Biochemist: The target is bovine prefoldin subunit 6, part of a chaperone that handles newly made proteins, and the binder is an antibody Fv.

Target sequence: AELIQKKLQGEVEKYQQLQKDLSKSMSGRQKLEAQLTENNIVKEELALLDGSNVVFKLLGPVLVKQELGEARATVGKRLDYITAEIKRYESQLRDLEQQSEQQRETLAQLQQEFQRAQAAKAGAPGKA

Starting Fv: VH: EVQLVQSGAEVKKPGESLKISCKGSGYFFTGYYIGWVRQMPGKGLEWMGIINPLSSRIRYSPSFQGQVTISADKSITTAYLQWSSLKASDTAMYYCARSSAFDPGDPWHWGQGTLVTVSS VL: DIVMTQTPLSSPVTLGQPASISCRSSQSVDLAGLGTYLYWLQQRPGQPPRLLIYEASKRASGVPDRFSGSGAGTDFTLKISRVEAEDVGVYYCMQGLIKPYTFGGGTKVEIK

A model of the two together, with the target as the first chain:
């Protein structure tokens, strides 16, 4: 009984850590989704421009003129990075989801075994 | 405002295929699971299965494994329930429901339902 | 599978009087240190189900305080302190602990 209870507590702690890791990964992915949306808007705006337009880049408090082709390339590289990071987070989330489901099933099984062991002890030792 | 809007009622013949939809809005679609629930005429609720749109991971109730296909398209925030060959016994109301990533069984929000009628 | 058994099947109630619905699960839906995975749903005539109670006793947003849930382990109760006309419908308990998730058979509440 004490050994089953100690194992149950350990498995609860593993589950809680999985849920914490899942929460952090969800938050990280959500931030990247927002960045993707923002940068796609910038990409669309830059696509509407031509040589008659002037683009500025903010460096601290100072606006610096930026060549249009360079601006488009910078946004493109940023979108590639964000997309790659989103894929990495999606893979991580799939793994955590599977582990979390398996851990919950383990916990439910172990708790039921504990309850059966306690019930059998209370009823079965009725040899007296 | 969280909304799950399902496709309209369907009248079909046995043997036909069908794909019904559940479009989510007002929330981060890939942050939540979508489950499907059947309600046969005059009967109670039956859980059919669930999908995580982020991972495309699907879990079916044993009663529905091999009978239907659950899928999602995260680019249009839509989940689907699909039959390759309908039977008269598939006549029912079908609901989608949204649950959290942490408690996939919690049925916080429900679609309005899609009535599927299968008759000769 | 966890079997959920509801009683009664039908609960005709005089307007303004209390109603009580029982749900029993074939195994505990309470998981130590993590919570109680017992839900109550309301389905009004012609409408989809609506979440009323989560974690056995907590009211969902927008649910009037005349609805209350109680119980632990395998025995749960939903009470409506004073039934109103809008409370007519079918009530289901549901467990969300272990797949496949399962529902009780439903209890029809109606005004007599």
């Amino acid at each position: 009984a004490e050994l089953i209870q100690k194992k149950l507590q350990g498995e609860v702690e593993k589950y809680q850590q999985l849920q914490k890791d899942l929460s952090k990964s969800m938050s990280g992915r959500q931030k990247l989704e927002a960045q993707l949306t923002e940068n796609n808007i910038v990409k669309e705006e830059l696509a509407l421009l031509d040589g008659s337009n002037v683009v500025f880049k903010l460096l601290g408090p100072v606006l610096v003129k930026q060549e249009l082709g360079e601006a488009r390339a910078t946004v493109g590289k940023r979108l590639d990075y964000i997309t790659a990071e989103i894929k990495r987070y999606e893979s991580q989330l799939r793994d955590l989801e599977q582990q979390s489901e398996q851990q919950r099933e383990t916990l439910a099984q172990l708790q039921q075994e504990f309850q059966r062991a306690q019930a059998a002890k209370a009823g079965a030792p009725g040899k007296a | 405002e969280v909304q799950l809007v399902q496709s309209g009622a369907e009248v079909k013949k046995p043997g036909e295929s069908l794909k019904i939809s559940c479009k989510g809005s007002g929330y981060f679609f890939t942050g939540y699971y979508i489950g499907w629930v059947r309600q046969m005429p005059g009967k109670g609720l039956e859980w059919m299965g669930i999908i995580n749109p982020l991972s495309s991971r699907i879990r079916y109730s044993p009663s529905f494994q091999g009978q239907v296909t659950i899928s999602a398209d995260k680019s249009i925030t839509t989940a689907y329930l699909q039959w390759s060959s309908l039977k008269a016994s598939d006549t029912a109301m079908y609901y989608c429901a949204r649950s959290s990533a942490f408690d996939p069984g919690d049925p916080w929000h429900w679609g309005q339902g899609t009535l599927v009628t299968v008759s000769s | 599978d966890i079997v959920m058994t509801q009683t009664p099947l039908s609960s005709p109630v005089t307007l303004g009087q209390p109603a009580s619905i029982s749900c029993r699960s074939s195994q505990s839906v309470d998981l130590a240190g993590l919570g109680t995975y017992l839900y109550w749903l309301q389905q009004r005539p012609g409408q989809p189900p609506r979440l009323l109670i989560y974690e056995a006793s907590k009211r969902a947003s927008g649910v009037p305080d005349r609805f209350s849930g109680s119980g632990a382990g395998t025995d749960f109760t939903l009470k409506i302190s004073r039934v109103e006309a809008e409370d007519v419908g079918v009530y289901y308990c549901m467990q969300g602990l272990i797949k496949p998730y399962t529902f009780g058979g439903g209890t029809k509440v109606e005004i007599k």

Where is the site?

Structural biologist: It lies along helices, taking in Leu22, Met26 and Arg29 on one stretch and a highly charged run from Glu90 to Gln115 on another. Every structure and outcome here comes from computation, not measurement. H: and L: mark the binder's heavy and light chains, target residues have no prefix, and each chain is numbered sequentially.

Biochemist: With the starting Fv as the baseline, what does L:Ser28Tyr/L:Gly96Glu do?

Structural biologist: Predicted affinity is about the same, so the baseline stays. In CDR-L1, the tyrosine rests against Gln115, which the serine only grazes. In CDR-L3, L:Glu96 keeps the glycine's hydrogen bond to Arg104, a backbone contact that needs no particular side chain.

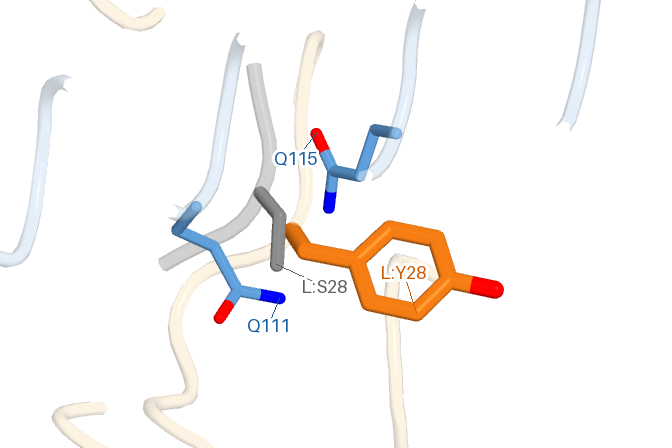
L:Ser28Tyr near Gln111 and Gln115, with the old side chain gray, the new one orange and target residues blue. Dashes in these pictures mark polar contacts in a single prediction; the text goes by what most predictions agree on, which may be fewer bonds.

Biochemist: What about H:Phe28Leu/L:Gln27Tyr/L:Lys99His?

Structural biologist: Predicted affinity falls sharply, and the mutant is dropped. In the baseline, H:Phe28 lies against Gln30, L:Gln27 hydrogen-bonds to Gln112, and L:Lys99 forms a salt bridge with Glu101. The mutant cannot be placed reliably on the target, so its contacts are unknown and no single replacement can be blamed.

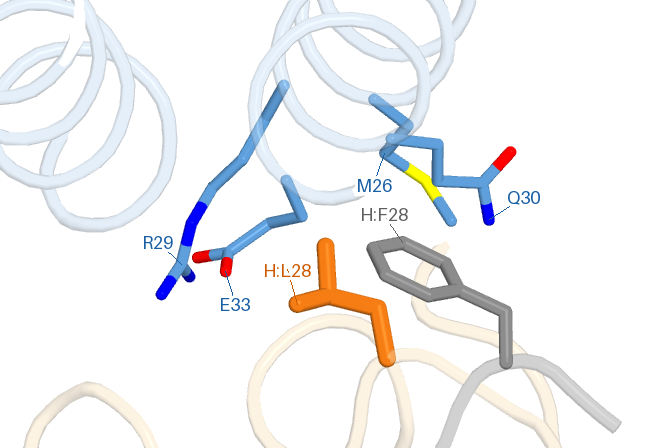
H:Phe28Leu with Met26, Arg29, Gln30 and Glu33.

Biochemist: And H:Leu54Tyr, in CDR-H2?

Structural biologist: It leaves expected affinity essentially unchanged, and leucine stays. Both side chains fit against Arg29, Glu90 and Leu93. Tyrosine adds hydrogen bonds to Glu90 and the backbone of Ile86, but these may only repay the cost of taking its hydroxyl out of water.

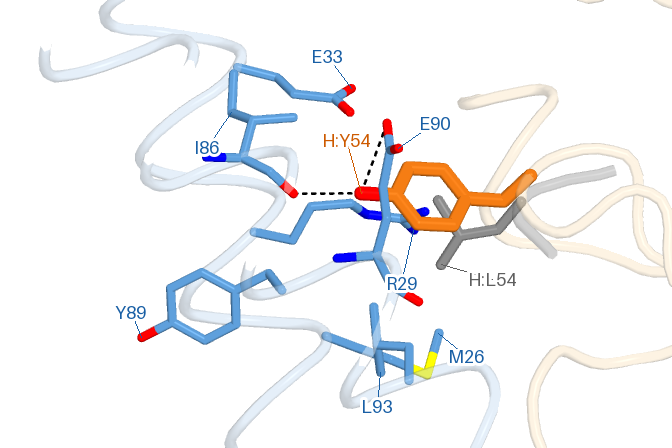
H:Leu54Tyr among Arg29, Ile86, Glu90 and Leu93.

Biochemist: How does H:Gly31Asp/L:Ile98Thr fare?

Structural biologist: It is expected to enhance affinity slightly and becomes the baseline. In CDR-H1, glycine hardly reaches Met26, whereas aspartate sits against it, forms a salt bridge with Arg29 and hydrogen-bonds to Gln30. The smaller L:Thr98 gives up most of isoleucine's packing with Glu105 and Ala108. The new charge pair is a plausible source of the gain, though the replacements are not tested separately.

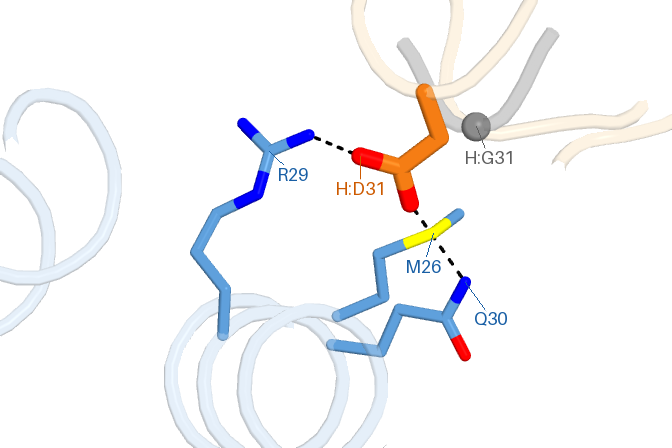
H:Gly31Asp with Met26, Arg29 and Gln30.

Biochemist: What happens with H:Phe28Thr/H:Tyr33Lys/L:Lys99Tyr?

Structural biologist: Computed affinity holds level, so none is kept. H:Lys33 forms salt bridges with Glu97 and Glu101, where tyrosine only brushes Glu97, but it also approaches the positive Arg104. Meanwhile, L:Tyr99 loses the bridge to Glu101, and H:Thr28 loses the ring's packing with Gln30 and Glu33. Gains and losses may cancel.

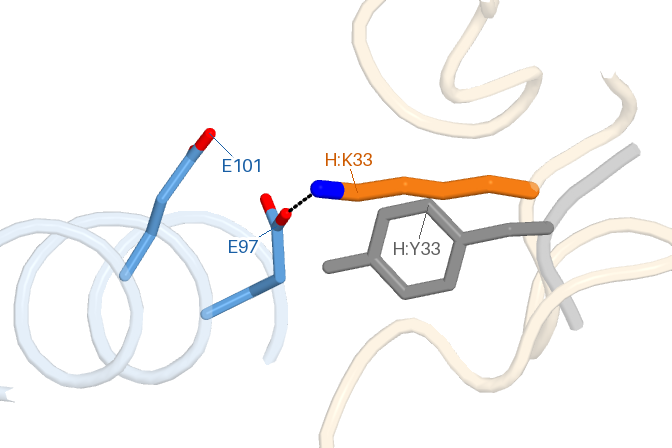
H:Tyr33Lys with Glu97 and Glu101.

Biochemist: And L:Lys99Tyr alone?

Structural biologist: Predicted affinity barely moves, and the baseline stands. The salt bridge to Glu101 disappears, and tyrosine finds no lasting contact. That bridge seems dispensable, perhaps because H:Arg59 also pairs with Glu101.

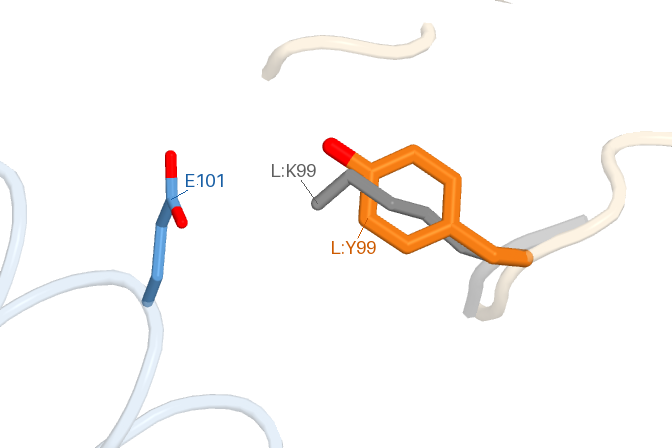
L:Lys99Tyr with Glu101.

Biochemist: What about the pair H:Phe28Thr/L:Lys99Tyr?

Structural biologist: Again there is no clear change in predicted affinity, and neither is carried forward. H:Thr28 trades aromatic packing for a hydrogen bond to Glu33, while L:Tyr99 only skims Glu101. The phenylalanine ring appears unnecessary.

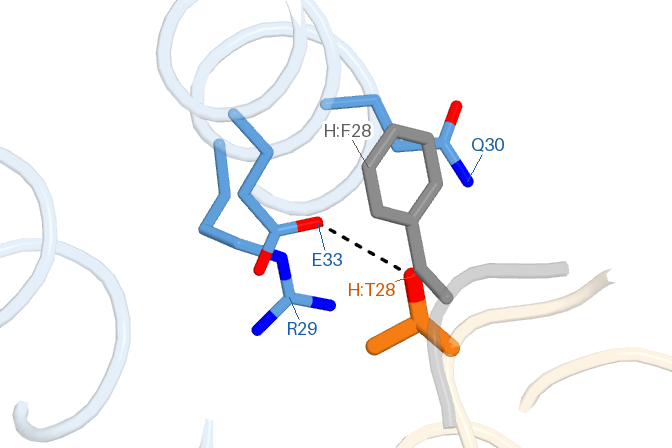
H:Phe28Thr with Arg29, Gln30 and Glu33.

Biochemist: What does H:Arg59Tyr do?

Structural biologist: It is expected to reduce affinity slightly, so arginine stays. This CDR-H2 residue loses its salt bridge with Glu101, and the neutral tyrosine makes no stable contact in return. That suggests the charge matters more here than at L:Lys99, although contacts elsewhere shift too.

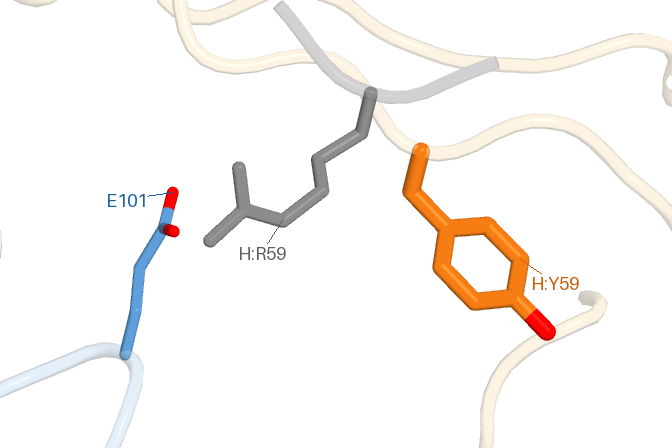
H:Arg59Tyr with Glu101.

Biochemist: And H:Phe28His/H:Thr30Trp, both in CDR-H1?

Structural biologist: Modelled affinity is much the same, and the baseline holds. Tryptophan lies against Arg29 and Glu90 but gives up threonine's hydrogen bond to Arg29. Histidine makes its own hydrogen bond to Arg29 and keeps contact with Glu33, so the exchange may be roughly even.

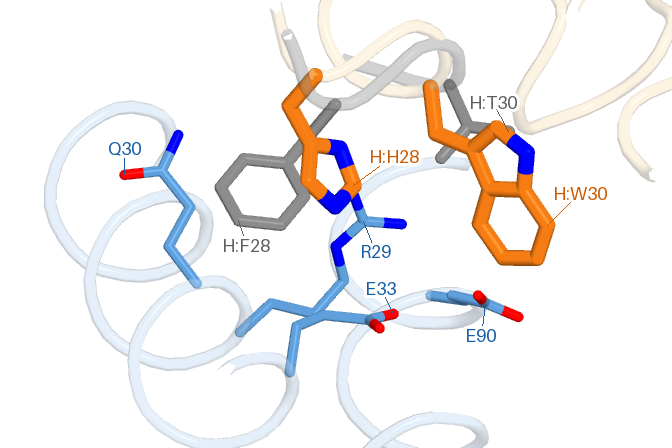
H:Phe28His/H:Thr30Trp with Arg29, Gln30, Glu33 and Glu90.

Biochemist: How about L:Ala32His?

Structural biologist: It has little effect on predicted affinity and is not kept. Alanine's backbone hydrogen bond from CDR-L1 to Gln111 gives way to glancing contacts with Gln9, Val12 and Gln111. The larger side chain apparently finds nothing to settle against.

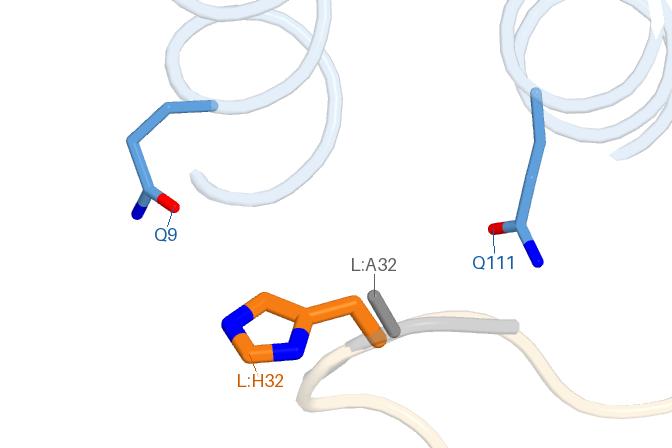
L:Ala32His with Gln9 and Gln111.

Biochemist: What comes of H:Phe28Thr/H:Asn52Leu/L:Gly96Ser?

Structural biologist: Predicted affinity rises, and all three enter the baseline. In CDR-H2, H:Leu52 presses against Glu97 in place of asparagine's hydrogen bond. L:Ser96 preserves the backbone bond to Arg104, and H:Thr28 sheds the ring's contacts, just grazing Arg29. Elsewhere, H:Phe102 gains packing with Leu93 and Glu97 while leaving Ser23. A better nonpolar fit around Glu97 could explain the rise, but no replacement can take sole credit.

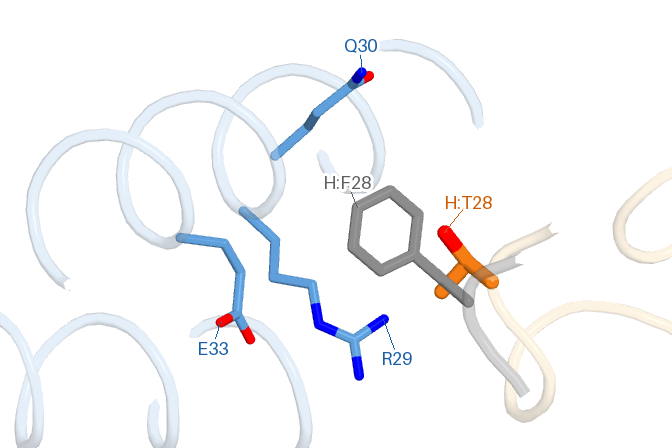
H:Phe28Thr beside Arg29, Gln30 and Glu33.

Biochemist: And L:Gly35Thr?

Structural biologist: Expected affinity stays about where it is, so glycine remains. Neither residue at this CDR-L1 position engages the target steadily. Nearby L:Leu31 and L:Tyr37 pick up contacts with Tyr15, while some heavy-chain contacts are lost.

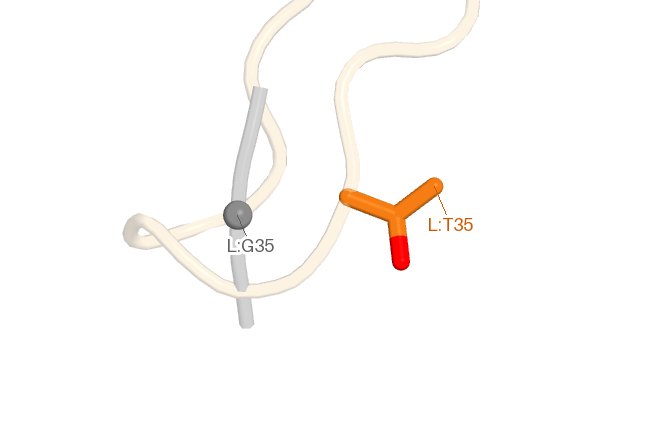
L:Gly35Thr, with no target residue near enough to draw.

Biochemist: What about H:Asp103Ile, in CDR-H3?

Structural biologist: This mutant is expected to enhance affinity and becomes the baseline. The contacts do not explain why: aspartate's salt bridge with Arg104 is lost, and isoleucine has no consistent partner on the target. An effect on loop shape, or a lower cost of shedding water, is possible but speculative.

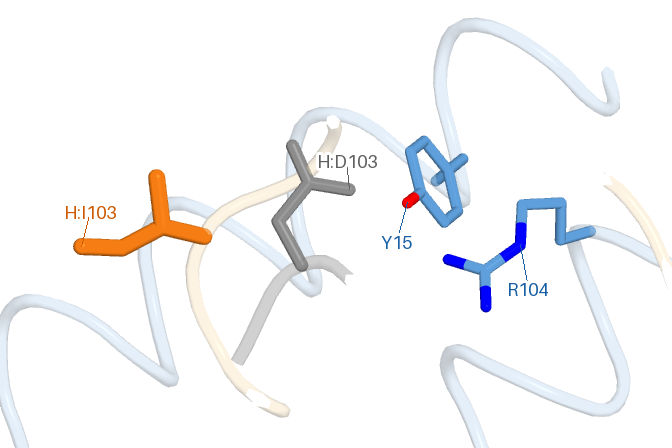
H:Asp103Ile with Tyr15 and Arg104.

Biochemist: And H:Thr28Arg?

Structural biologist: Predicted affinity rises, and the replacement is kept. Where threonine scarcely meets Arg29, the long arginine lies along it and forms a salt bridge with Glu33. The packing and charge pairing presumably outweigh the repulsion between the two arginines.

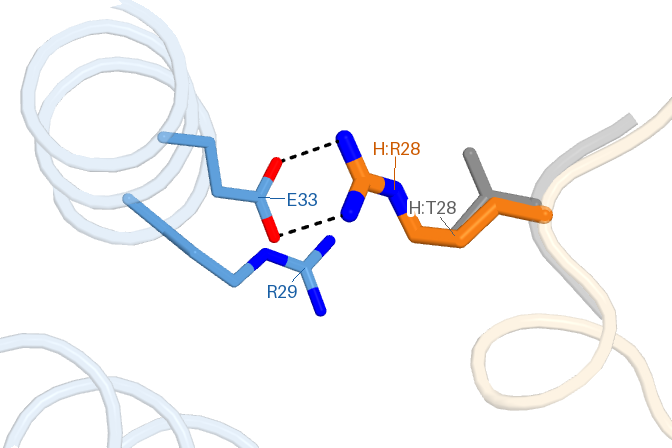
H:Thr28Arg with Arg29 and Glu33.

Biochemist: Which design is best overall?

Structural biologist: That one, with predicted affinity far above the start and a confidently modelled interface. Relative to the starting Fv, it carries H:Phe28Arg/H:Gly31Asp/H:Asn52Leu/H:Asp103Ile/L:Gly96Ser/L:Ile98Thr.

Its sequence: VH: EVQLVQSGAEVKKPGESLKISCKGSGYRFTDYYIGWVRQMPGKGLEWMGIILPLSSRIRYSPSFQGQVTISADKSITTAYLQWSSLKASDTAMYYCARSSAFIPGDPWHWGQGTLVTVSS VL: DIVMTQTPLSSPVTLGQPASISCRSSQSVDLAGLGTYLYWLQQRPGQPPRLLIYEASKRASGVPDRFSGSGAGTDFTLKISRVEAEDVGVYYCMQSLTKPYTFGGGTKVEIK

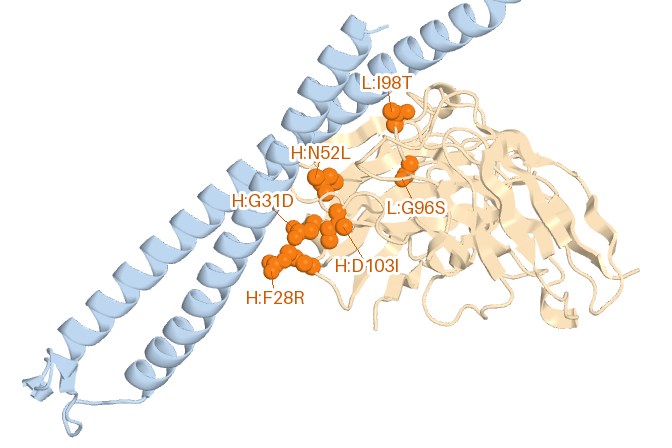
The whole final complex, with the target pale blue, the binder pale orange and side chains that differ from the start as orange spheres.

Biochemist: So what does this target want from a binder?

Structural biologist: The predictions favor matched charges around a nonpolar center. That means a long positive side chain at H:28 for Glu33, probably an acid at H:31 for Arg29, and arginines at H:57 and H:59 facing Glu97, Glu101 and Glu105. In the center, H:Leu52, H:Leu54 and H:Phe102 together cover Leu22, Met26, Leu93 and Glu97, and isoleucine is preferred to aspartate at H:103. The light chain holds Arg104 and Gln111 largely through backbone hydrogen bonds, which may be why L:96 accepts varied side chains.

The predictions argue against trading H:Arg59 for tyrosine, and strongly against the combination H:Phe28Leu/L:Gln27Tyr/L:Lys99His. Mutants with added aromatic bulk at H:30, H:54, L:28 or L:32 bring no clear computed gain, so extra contacts alone are not a reason to keep a replacement.